# Fitting a nanobody to the surface of MprA

The nanobody covered a patch of the bacterial response regulator MprA where a strand lay between helices and loops, with arginines on one flank and acidic side chains on the other.

Target sequence: MKILIAEDDWASRNLVQHALRKENHELVVTHDGREAWEAVQADDAPRLLILDWMMPEMDGLDLCRQIRENPELGHRYIIFLTSKSDVDEMIKAFDCGADDFLAKPFDQQELLARVRVGERILNLQRSLAQRVDELEGALSQVKRLQGLIPICSYCHKVRNDEDYWQRVEGYITERSEATFSHAICPECQEKIVKPQIEELRREQLERNAMKDSQSPRGKRQDVPGK

Starting nanobody: EVQVVESGGGLVQPGGSLRLSCAASGFTPGQRIAAIAWYRQAPGNQHERVAIIYSSGSTTYRDSVKGRFTISRDNAKNTGYLQMNSLKSEDTAVYYCATEVWRGPGYYEIDTYWGQGTQVTVSS

Predicted structure:
Amino acid sequence: MKILIAEDDWASRNLVQHALRKENHELVVTHDGREAWEAVQADDAPRLLILDWMMPEMDGLDLCRQIRENPELGHRYIIFLTSKSDVDEMIKAFDCGADDFLAKPFDQQELLARVRVGERILNLQRSLAQRVDELEGALSQVKRLQGLIPICSYCHKVRNDEDYWQRVEGYITERSEATFSHAICPECQEKIVKPQIEELRREQLERNAMKDSQSPRGKRQDVPGK
Amino acid sequence: EVQVVESGGGLVQPGGSLRLSCAASGFTPGQRIAAIAWYRQAPGNQHERVAIIYSSGSTTYRDSVKGRFTISRDNAKNTGYLQMNSLKSEDTAVYYCATEVWRGPGYYEIDTYWGQGTQVTVSS
């Protein structure tokens, strides 16, 4: 995981770098809050931050507040390193939005354990964001079927998202679980099917009458080819 | 490899002045100085940081030297300076330059290179 370290003290910084390198983390290392602020704004910036409380230019609290005041930066998991162990100072750190706190001098195994917690939180946040995006996409598909759908007044094709006109059956099938079956509506039954049946019946009656007129009566009224 | 050489130490009377220099060389492409710091160690004491200047130009001083010492740097020469004024006998120590260097472009891991030290002696 990419991790930012903001630590002014040479000895503490080296200990953190050594511990994290052994766990195959990619490190971004800064001395102070100004460098850290620049690093956080970079493309593909680290999401897990280990910040010393006392730093030149911009201390850890100021940096934490600035990160939290810029929601466009996204979620950052912030661990403070500090020699301050007073309860009031710890409350200030959590009030500014820090996620965790580690007193100096620190046990390297404790640091690694807290980093693993941070990794898990960040991974869960990413998974949640993914699921939300998927749900929003699914909801948008439902809303498209429920809104105004452009339809041609003459042929009744519908305009899809790519500005192509397609049959309504395809449009609905592509955007829903619906499938189509086919039947004959009452209007088409009366206007198309019933007249065709009546025409066939009339043709049969004329055929029968033609057989009768060929009998030896000799008289006829109908002229063929007529 | 980065090499650091200090100079400018010596013997001076109380109230006098000295200017220490810290020249760094041997950089590979992409390396750049993140900070230059001066440490000192008197006999029987642990080393202590006296002053540091960051790549931003920002400086921090130990309380006991604030107002008397000034750290500066010449980026073109990769050289840091410590101007020490109003020297006191308690400033007697070996002074070491530490040059902190990002390994490559951007904010990568930091390596620290130390000089061999230069003696500063303040005696009446």
């Amino acid at each position: 995981m990419k991790i930012l370290i903001a630590e002014d003290d040479w000895a503490s910084r080296n200990l953190v770098q050594h511990a994290l390198r052994k766990e195959n983390h990619e490190l971004v290392v800064t001395h102070d809050g100004r460098e850290a602020w620049e690093a956080v704004q970079a493309d593909d910036a680290p999401r897990l931050l280990i910040l010393d409380w006392m730093m030149p230019e911009m201390d850890g609290l100021d940096l934490c507040r600035q990160i939290r005041e810029n929601p466009e930066l996204g979620h950052r998991y912030i661990i403070f390193l500090t020699s301050k162990s007073d309860v009031d100072e710890m409350i200030k750190a959590f009030d500014c939005g820090a996620d965790d706190f580690l007193a100096k001098p620190f046990d390297q195994q404790e640091l690694l354990a807290r980093v693993r917690v941070g990794e898990r939180i960040l991974n869960l946040q990413r998974s949640l964001a993914q699921r939300v995006d998927e749900l929003e996409g699914a909801l948008s598909q439902v809303k498209r079927l429920q809104g105004l759908i452009p339809i041609c007044s003459y042929c009744h094709k519908v305009r899809n998202d790519e500005d192509y006109w397609q049959r309504v059956e395809g449009y609905i099938t592509e955007r829903s679980e619906a499938t189509f079956s086919h039947a004959i509506c009452p209007e088409c039954q009366e206007k198309i099917v019933k007249p065709q049946i009546e025409e066939l019946r009339r043709e049969q009656l004329e055929r029968n009458a033609m057989k009768d007129s060929q009998s030896p009566r000799g008289k006829r009224q109908d002229v063929p080819g007529k | 490899e980065v090499q650091v050489v200090e100079s400018g130490g010596g013997l001076v009377q109380p109230g006098g002045s000295l200017r220490l220099s810290c020249a760094a060389s041997g950089f590979t492409p992409g390396q750049r100085i993140a900070a230059i710091a001066w440490y000192r160690q008197a006999p029987g004491n642990q080393h202590e940081r006296v002053a540091i200047i960051y790549s931003s130009g920002s400086t921090t001083y130990r309380d006991s030297v604030k107002g008397r010492f000034t750290i500066s740097r010449d980026n073109a020469k990769n050289t840091g300076y410590l101007q020490m004024n109003s020297l006191k006998s308690e400033d007697t120590a070996v002074y070491y330059c530490a040059t902190e260097v990002w390994r490559g472009p951007g904010y990568y891991e930091i390596d620290t290179y130390w000089g061999q030290g230069t003696q500063v002696t303040v005696s009446s």

Numbering runs sequentially along each chain and follows no antibody scheme. MprA's strand ran from L27 to T30. Its helices presented W10, R13, Q17, R21, E35 and E38, and its loops added D8, H31, D32, P56 and E57. All structures and outcomes here were computed, not measured. Each nanobody mutant was compared with the parent sequence, meaning the best design at that point.

## The strand and its neighbouring loops

The first mutation, Y108->I, replaced a CDR3 tyrosine that only grazed MprA's L27 and V29. With it in place, the binder appeared to match the parent sequence in predicted binding, and the parent was kept. Isoleucine just brushed target L27, and binder Y54 stopped resting against target D8. The ring at 108 probably contributed little.

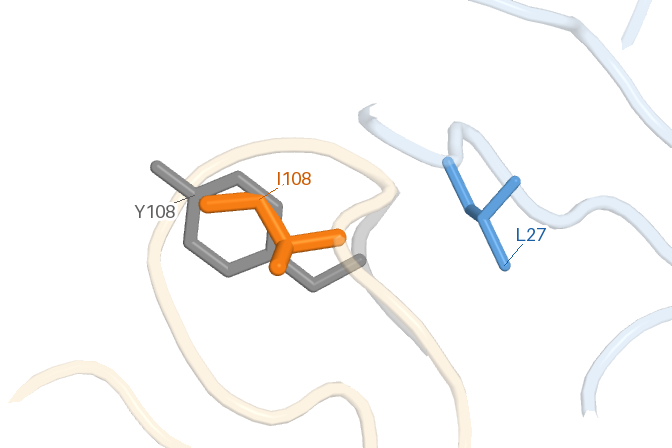
Y108->I beside MprA's L27, with the old side chain in gray, the new one in orange and the target in blue. Each close-up shows one of several predicted models, with close polar atoms joined by dashes; the description keeps to bonds found in a majority of the models.

Y54->T removed a CDR2 tyrosine that hydrogen-bonded to MprA's D8 and lay against its D8, H31 and P56. This mutant was predicted to bind less avidly than the parent sequence and was dropped. It could not be placed reliably, perhaps because nothing made up for the ring's lost contacts.

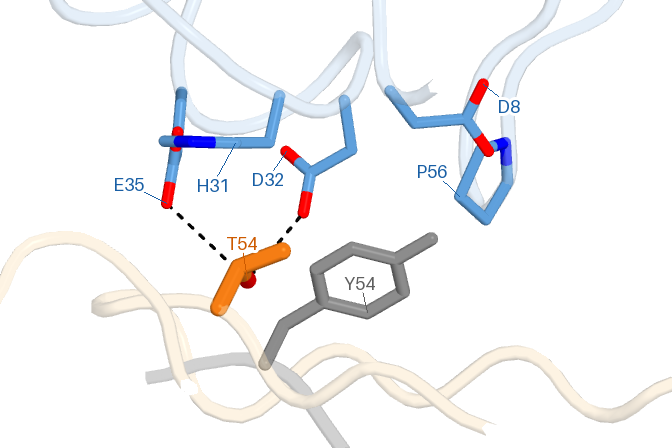
Y54->T among target residues D8, H31, D32, E35 and P56.

## CDR3 around the target's V29

W102->F changed a tryptophan that hydrogen-bonded to the backbone of target V29 and leaned on target E35. I'd call it a heavy loser for predicted binding, and it was discarded. No dependable binding arrangement emerged. Phenylalanine lacks the indole NH, so this parent may have relied on that hydrogen bond.

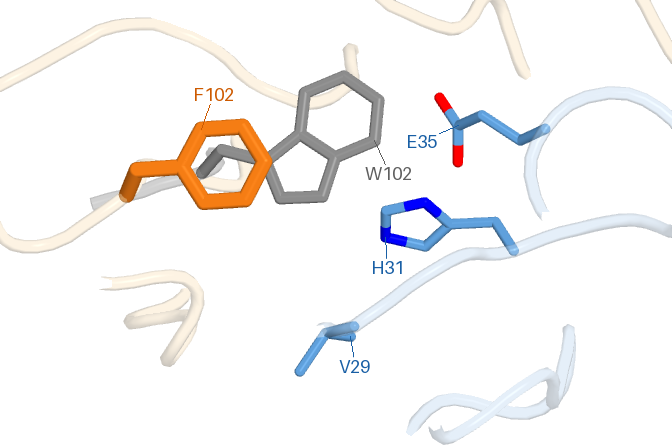
W102->F near target residues V29, H31 and E35.

W102->N/E109->W altered the same tryptophan along with a glutamate that formed a salt bridge with target R21 and touched target L27. The pair sharply reduced predicted affinity and was not kept. The binder's placement became uncertain. Losing the indole and the charge together plausibly loosened CDR3, though the two effects could not be separated.

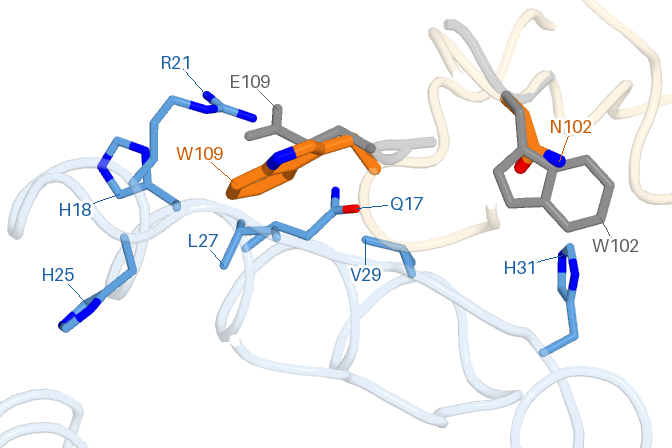
W102->N/E109->W laid onto the parent's pose, near target Q17, R21, L27, V29 and H31.

W102->R/I110->L again replaced the tryptophan, together with an isoleucine that sat against target R13 and V29 and hydrogen-bonded through its backbone to target Q17. With both in place, the modelled binder fell far short of the parent sequence, which stayed. It found no convincing position. A positive charge near MprA's arginines or the altered branching at 110 could have been responsible.

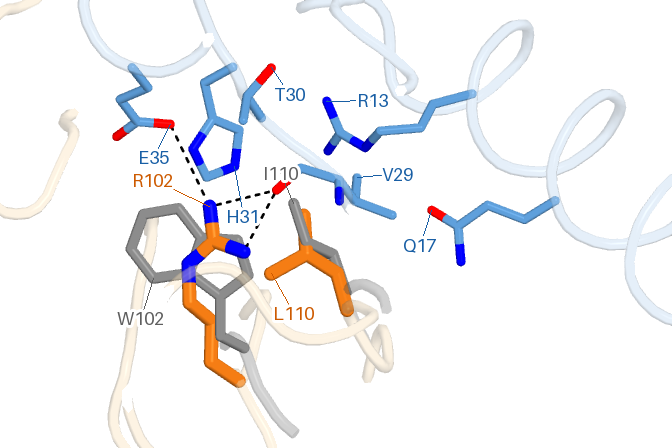
W102->R/I110->L with target R13, Q17, V29, T30, H31 and E35.

Y108->V/I110->N shrank the lightly engaged tyrosine and put a polar residue where isoleucine met target R13 and V29. This mutant was expected to bind far less avidly than the parent sequence and was set aside. Its contacts could not be assigned with confidence. Since position 108 had tolerated isoleucine, the loss of hydrophobic contact at 110 was the likelier cause.

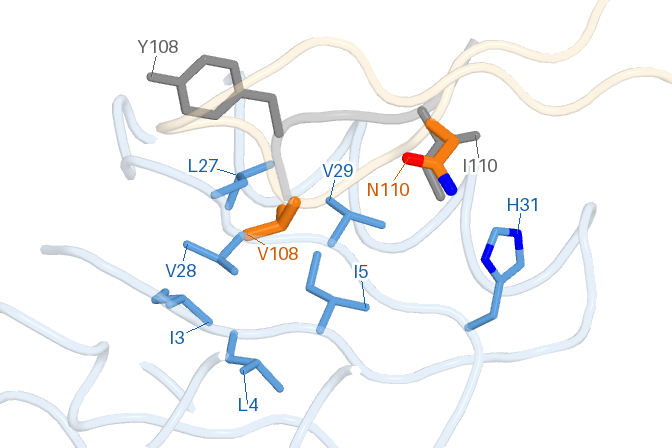
Y108->V/I110->N laid onto the parent's pose, near target L27, V28, V29 and H31.

R103->K/Y108->S changed an arginine close to the like-charged target R21, and the tyrosine that skimmed target L27 and V29. I'd call this pair a big winner for predicted binding, and it became the parent sequence. K103 made no consistent contact, while S108 took over from binder Y107 the backbone-to-backbone hydrogen bond with target V29. A small residue may have let CDR3 settle differently along the strand, and repulsion may have eased, but neither mutation was tested alone.

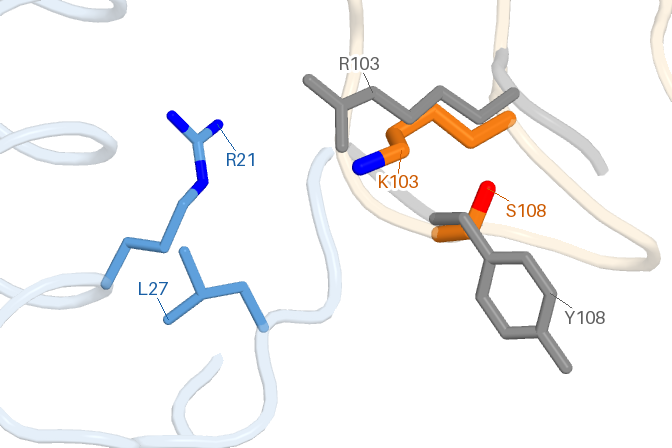
R103->K/Y108->S with target R21 and L27.

## The acidic and basic flanks

Y54->S/S55->H/E109->D reached both flanks. Y54 had hydrogen-bonded to target D8 and rested on it and target H31, S55 had grazed target E35, and E109 had paired with target R21 while touching target L27. The combination enhanced predicted affinity and was carried forward.

D109 kept the glutamate's contacts and added hydrogen bonds to target Q17 and, backbone to backbone, target L27. Binder S54 and S56 bonded to target D32, and the backbones of binder H55 and S56 bonded to target E35. Framework R49 gained a hydrogen bond to the backbone of target D8, while binder S58 lost its bond to target E57. The shorter acid probably drew CDR3 closer to the strand, and the new CDR2 bonds may have compensated for the missing ring.

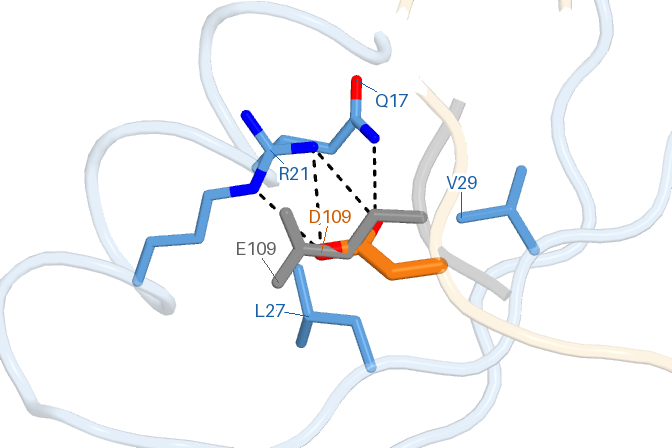
E109->D with target Q17, R21, L27 and V29.

E100->F/W102->K removed a glutamate that formed a salt bridge with target R13 and a hydrogen bond with target H31, plus the tryptophan bonded to target V29. With these in place, the binder appeared to underperform the parent sequence badly in predicted binding, and both were dropped. No trustworthy complex resulted. Trading an acid for a bulky ring while adding a lysine probably suited the surroundings of target R13 poorly.

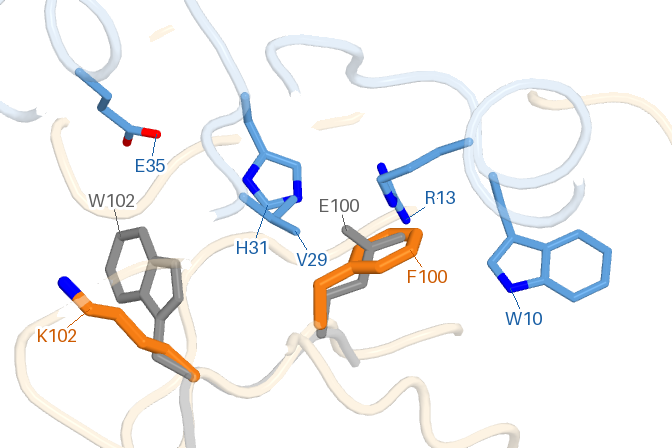
E100->F/W102->K laid onto the parent's pose, near target W10, R13, V29, H31 and E35.

## The helical face from W10 to R21 of MprA

T112->D put an acid in place of a threonine that rested against target W10. The mutant was predicted to bind less avidly than the parent sequence, so threonine stayed. Yet D112 hydrogen-bonded to target W10 and formed a salt bridge with target R13, and binder D111 gained one with target R21. These contacts did not explain the result.

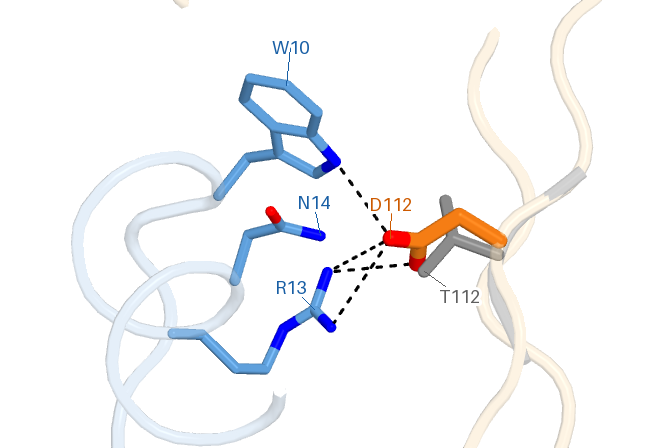
T112->D beside target W10, R13 and N14.

E100->M/I110->L/T112->S changed the acid that engaged target R13 and H31, the isoleucine against target R13 and V29, and the threonine on target W10. The isoleucine's backbone had also bonded to target R21. I'd call the trio a severe loser for predicted binding, and it went no further. Its placement was unresolved. Methionine cannot form the salt bridge, making it a natural suspect, although leucine at 110 had also featured in an earlier steep loss.

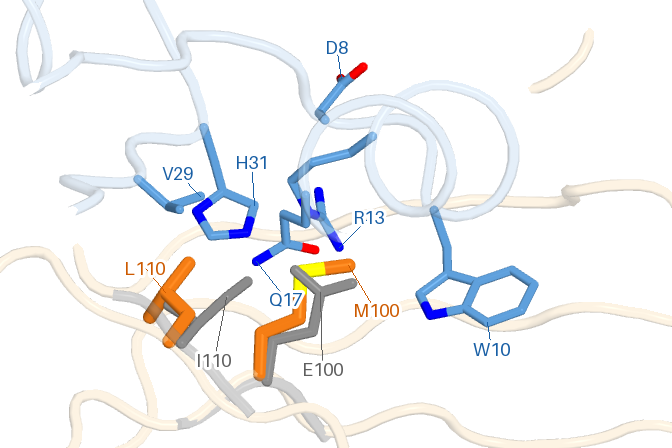
E100->M and I110->L laid onto the parent's pose, near target W10, R13, Q17, V29 and H31.

D109->E lengthened the aspartate that engaged target Q17, R21 and L27, restoring the starting residue. The mutation greatly reduced predicted affinity and was rejected. Glutamate kept the salt bridge to target R21 and still touched target L27, but lost the hydrogen bonds to MprA's Q17 and L27 backbone. Binder H55 and S56 also lost their bonds to target E35, and binder I110 came away from target R13. Because the charge was unchanged, the result pointed to side-chain length, and suggested that D109 had contributed to the earlier triple mutant's gain.

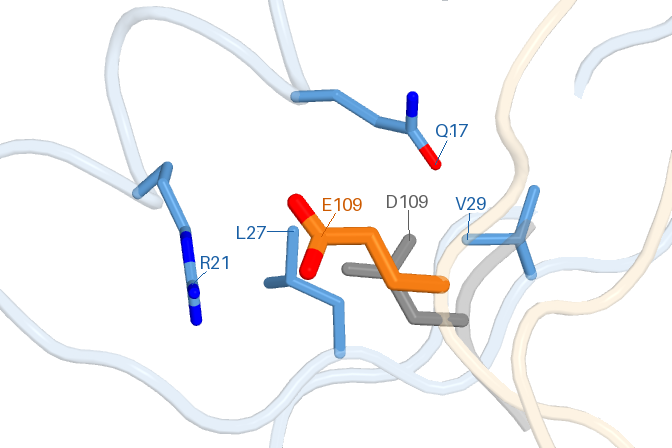
D109->E with target Q17, R21, L27 and V29.

E100->D shortened the acid that linked target R13 and H31. With it in place, the binder was predicted to outbind the parent sequence, and it became the new parent. D100 kept the salt bridge and hydrogen bond and also nestled against target H31. Binder D111 gained a salt bridge with target R21, and binder T112 a hydrogen bond to target R13. The shorter side chain plausibly let CDR3 sit closer to the helix.

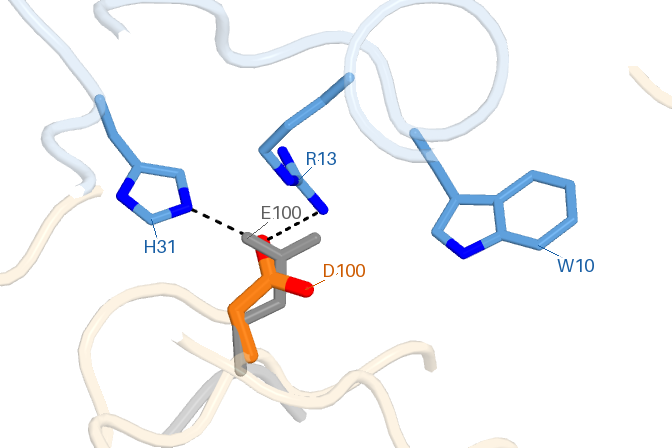
E100->D with target W10, R13 and H31.

D109->E/T112->Y lengthened the acid facing target Q17, R21 and L27, and enlarged the threonine that touched target W10 and bonded to target R13. This mutant was expected to bind far less avidly than the parent sequence and was dropped. E109 again lacked the hydrogen bonds to target Q17 and L27, while Y112 lay against target W10 and N14 but gave up the bond to target R13. Binder Y39, H55 and S108 lost their hydrogen bonds to target W10, E35 and V29, respectively. Glutamate alone had been costly before, so the tyrosine's share was unclear.

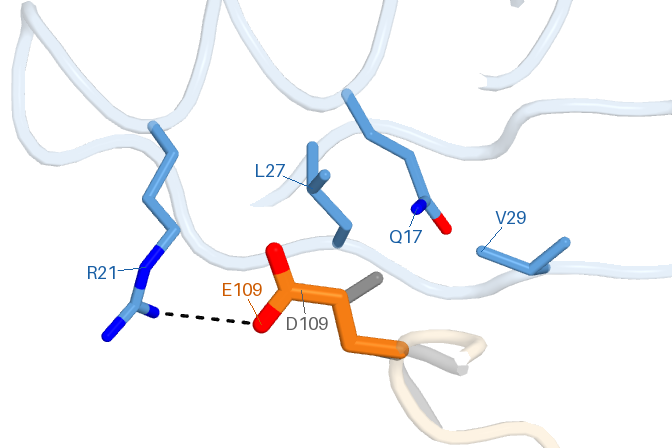
D109->E in the double mutant, beside target Q17, R21, L27 and V29.

## Where the strand meets the helices

W102->N, this time alone, removed the indole that hydrogen-bonded to the backbone of target V29. I'd call it neutral for predicted binding, and the parent sequence was retained. N102 made no lasting contact, while framework Y39 came to rest against target W10. The bonds gained through binder S108 and D109 may have made the tryptophan dispensable, though the earlier mutants at 102 had also differed in side chain or accompanying mutation.

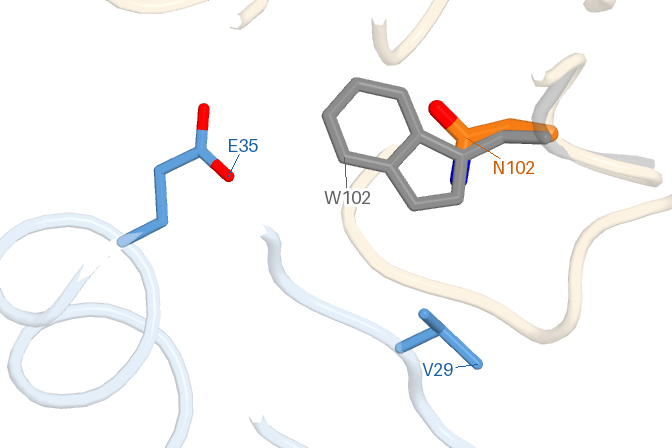
W102->N near target V29 and E35.

D100->E/I110->Y/D111->E enlarged three CDR3 side chains. D100 had engaged target R13 and H31, and D111 had paired with target R21. I110 had sat against target R13 and V29, its backbone bonded to target Q17 and R21. Together the mutations steeply reduced predicted affinity, and none was kept. The binder could not be positioned reliably. Crowding by tyrosine was plausible, and glutamate at 100 had already ranked below aspartate.

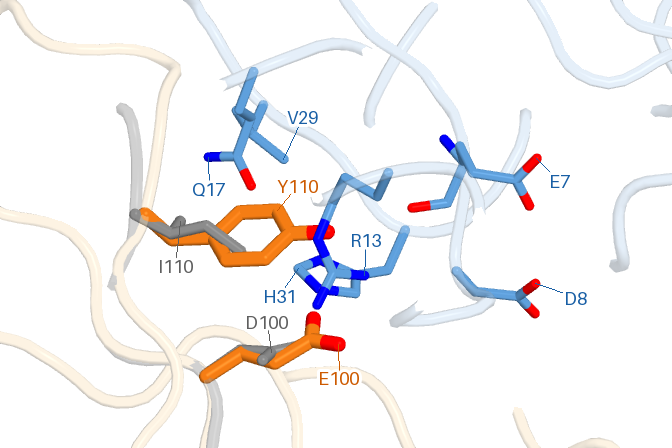
D100->E and I110->Y laid onto the parent's pose, near target D8, R13, Q17, V29 and H31.

I110->E put a charge in place of that same isoleucine against target R13 and V29. With it in place, the modelled binder fell far below the parent sequence, and isoleucine stayed. The pose shifted, and E110 instead touched target K157 and formed a salt bridge with it. Binder Y39 lost its hydrogen bond to target W10, and binder S58 and D100 no longer rested against target E57 and H31, respectively. Despite the nearby arginine, the original site seemed to need a hydrophobic side chain.

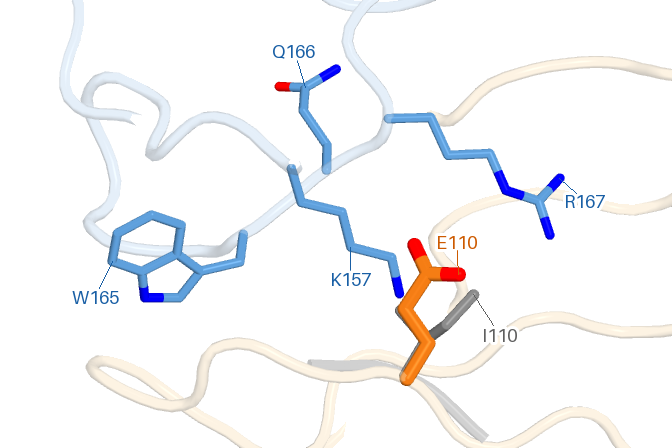
I110->E with the parent laid onto the mutant's pose, near target K157, W165, Q166 and R167.

## The interface as a whole

The best design carried Y54->S/S55->H/E100->D/R103->K/Y108->S/E109->D. It ranked far above the starting nanobody in predicted binding, and its interface was modelled with confidence.

Final sequence: EVQVVESGGGLVQPGGSLRLSCAASGFTPGQRIAAIAWYRQAPGNQHERVAIISHSGSTTYRDSVKGRFTISRDNAKNTGYLQMNSLKSEDTAVYYCATDVWKGPGYSDIDTYWGQGTQVTVSS

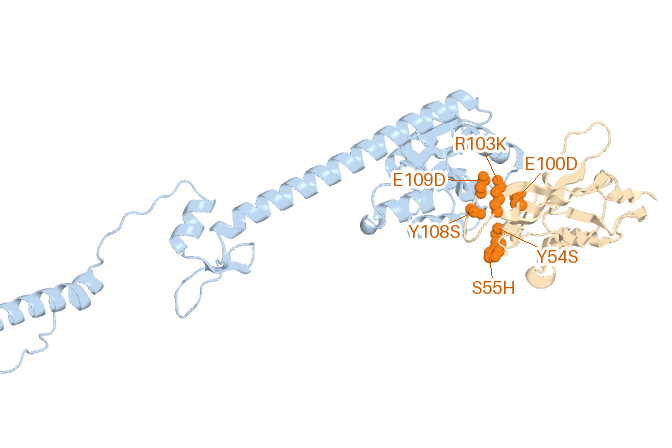
The final complex, with MprA in pale blue, the nanobody in pale orange and side chains that differ from the start as orange spheres.

The predictions favored a CDR3 lying close along MprA's strand, with the backbones of binder S108 and D109 bonded to target V29 and L27. They preferred aspartate to glutamate at binder position 100, facing target R13 and H31, and especially at 109, facing target Q17 and R21. They also favored hydrophobic isoleucine at 110, since every mutant that replaced it fared far worse, although only glutamate was tested alone.

Around that core, the favored design used small polar CDR2 residues against target D32 and E35, framework R49 against target D8, binder Y107 against target E35 and E38, and binder T112 and W114 against target W10. Most of these were not tested individually. Binder W102 appeared important in the starting design but could give way to asparagine in the final one, where binder K103 still lay near the like-charged target R21.

The predictions argued against lengthening or removing the acids at 100 and 109, against polar or bulky residues at 110, and against aspartate at 112, even though it added salt bridges.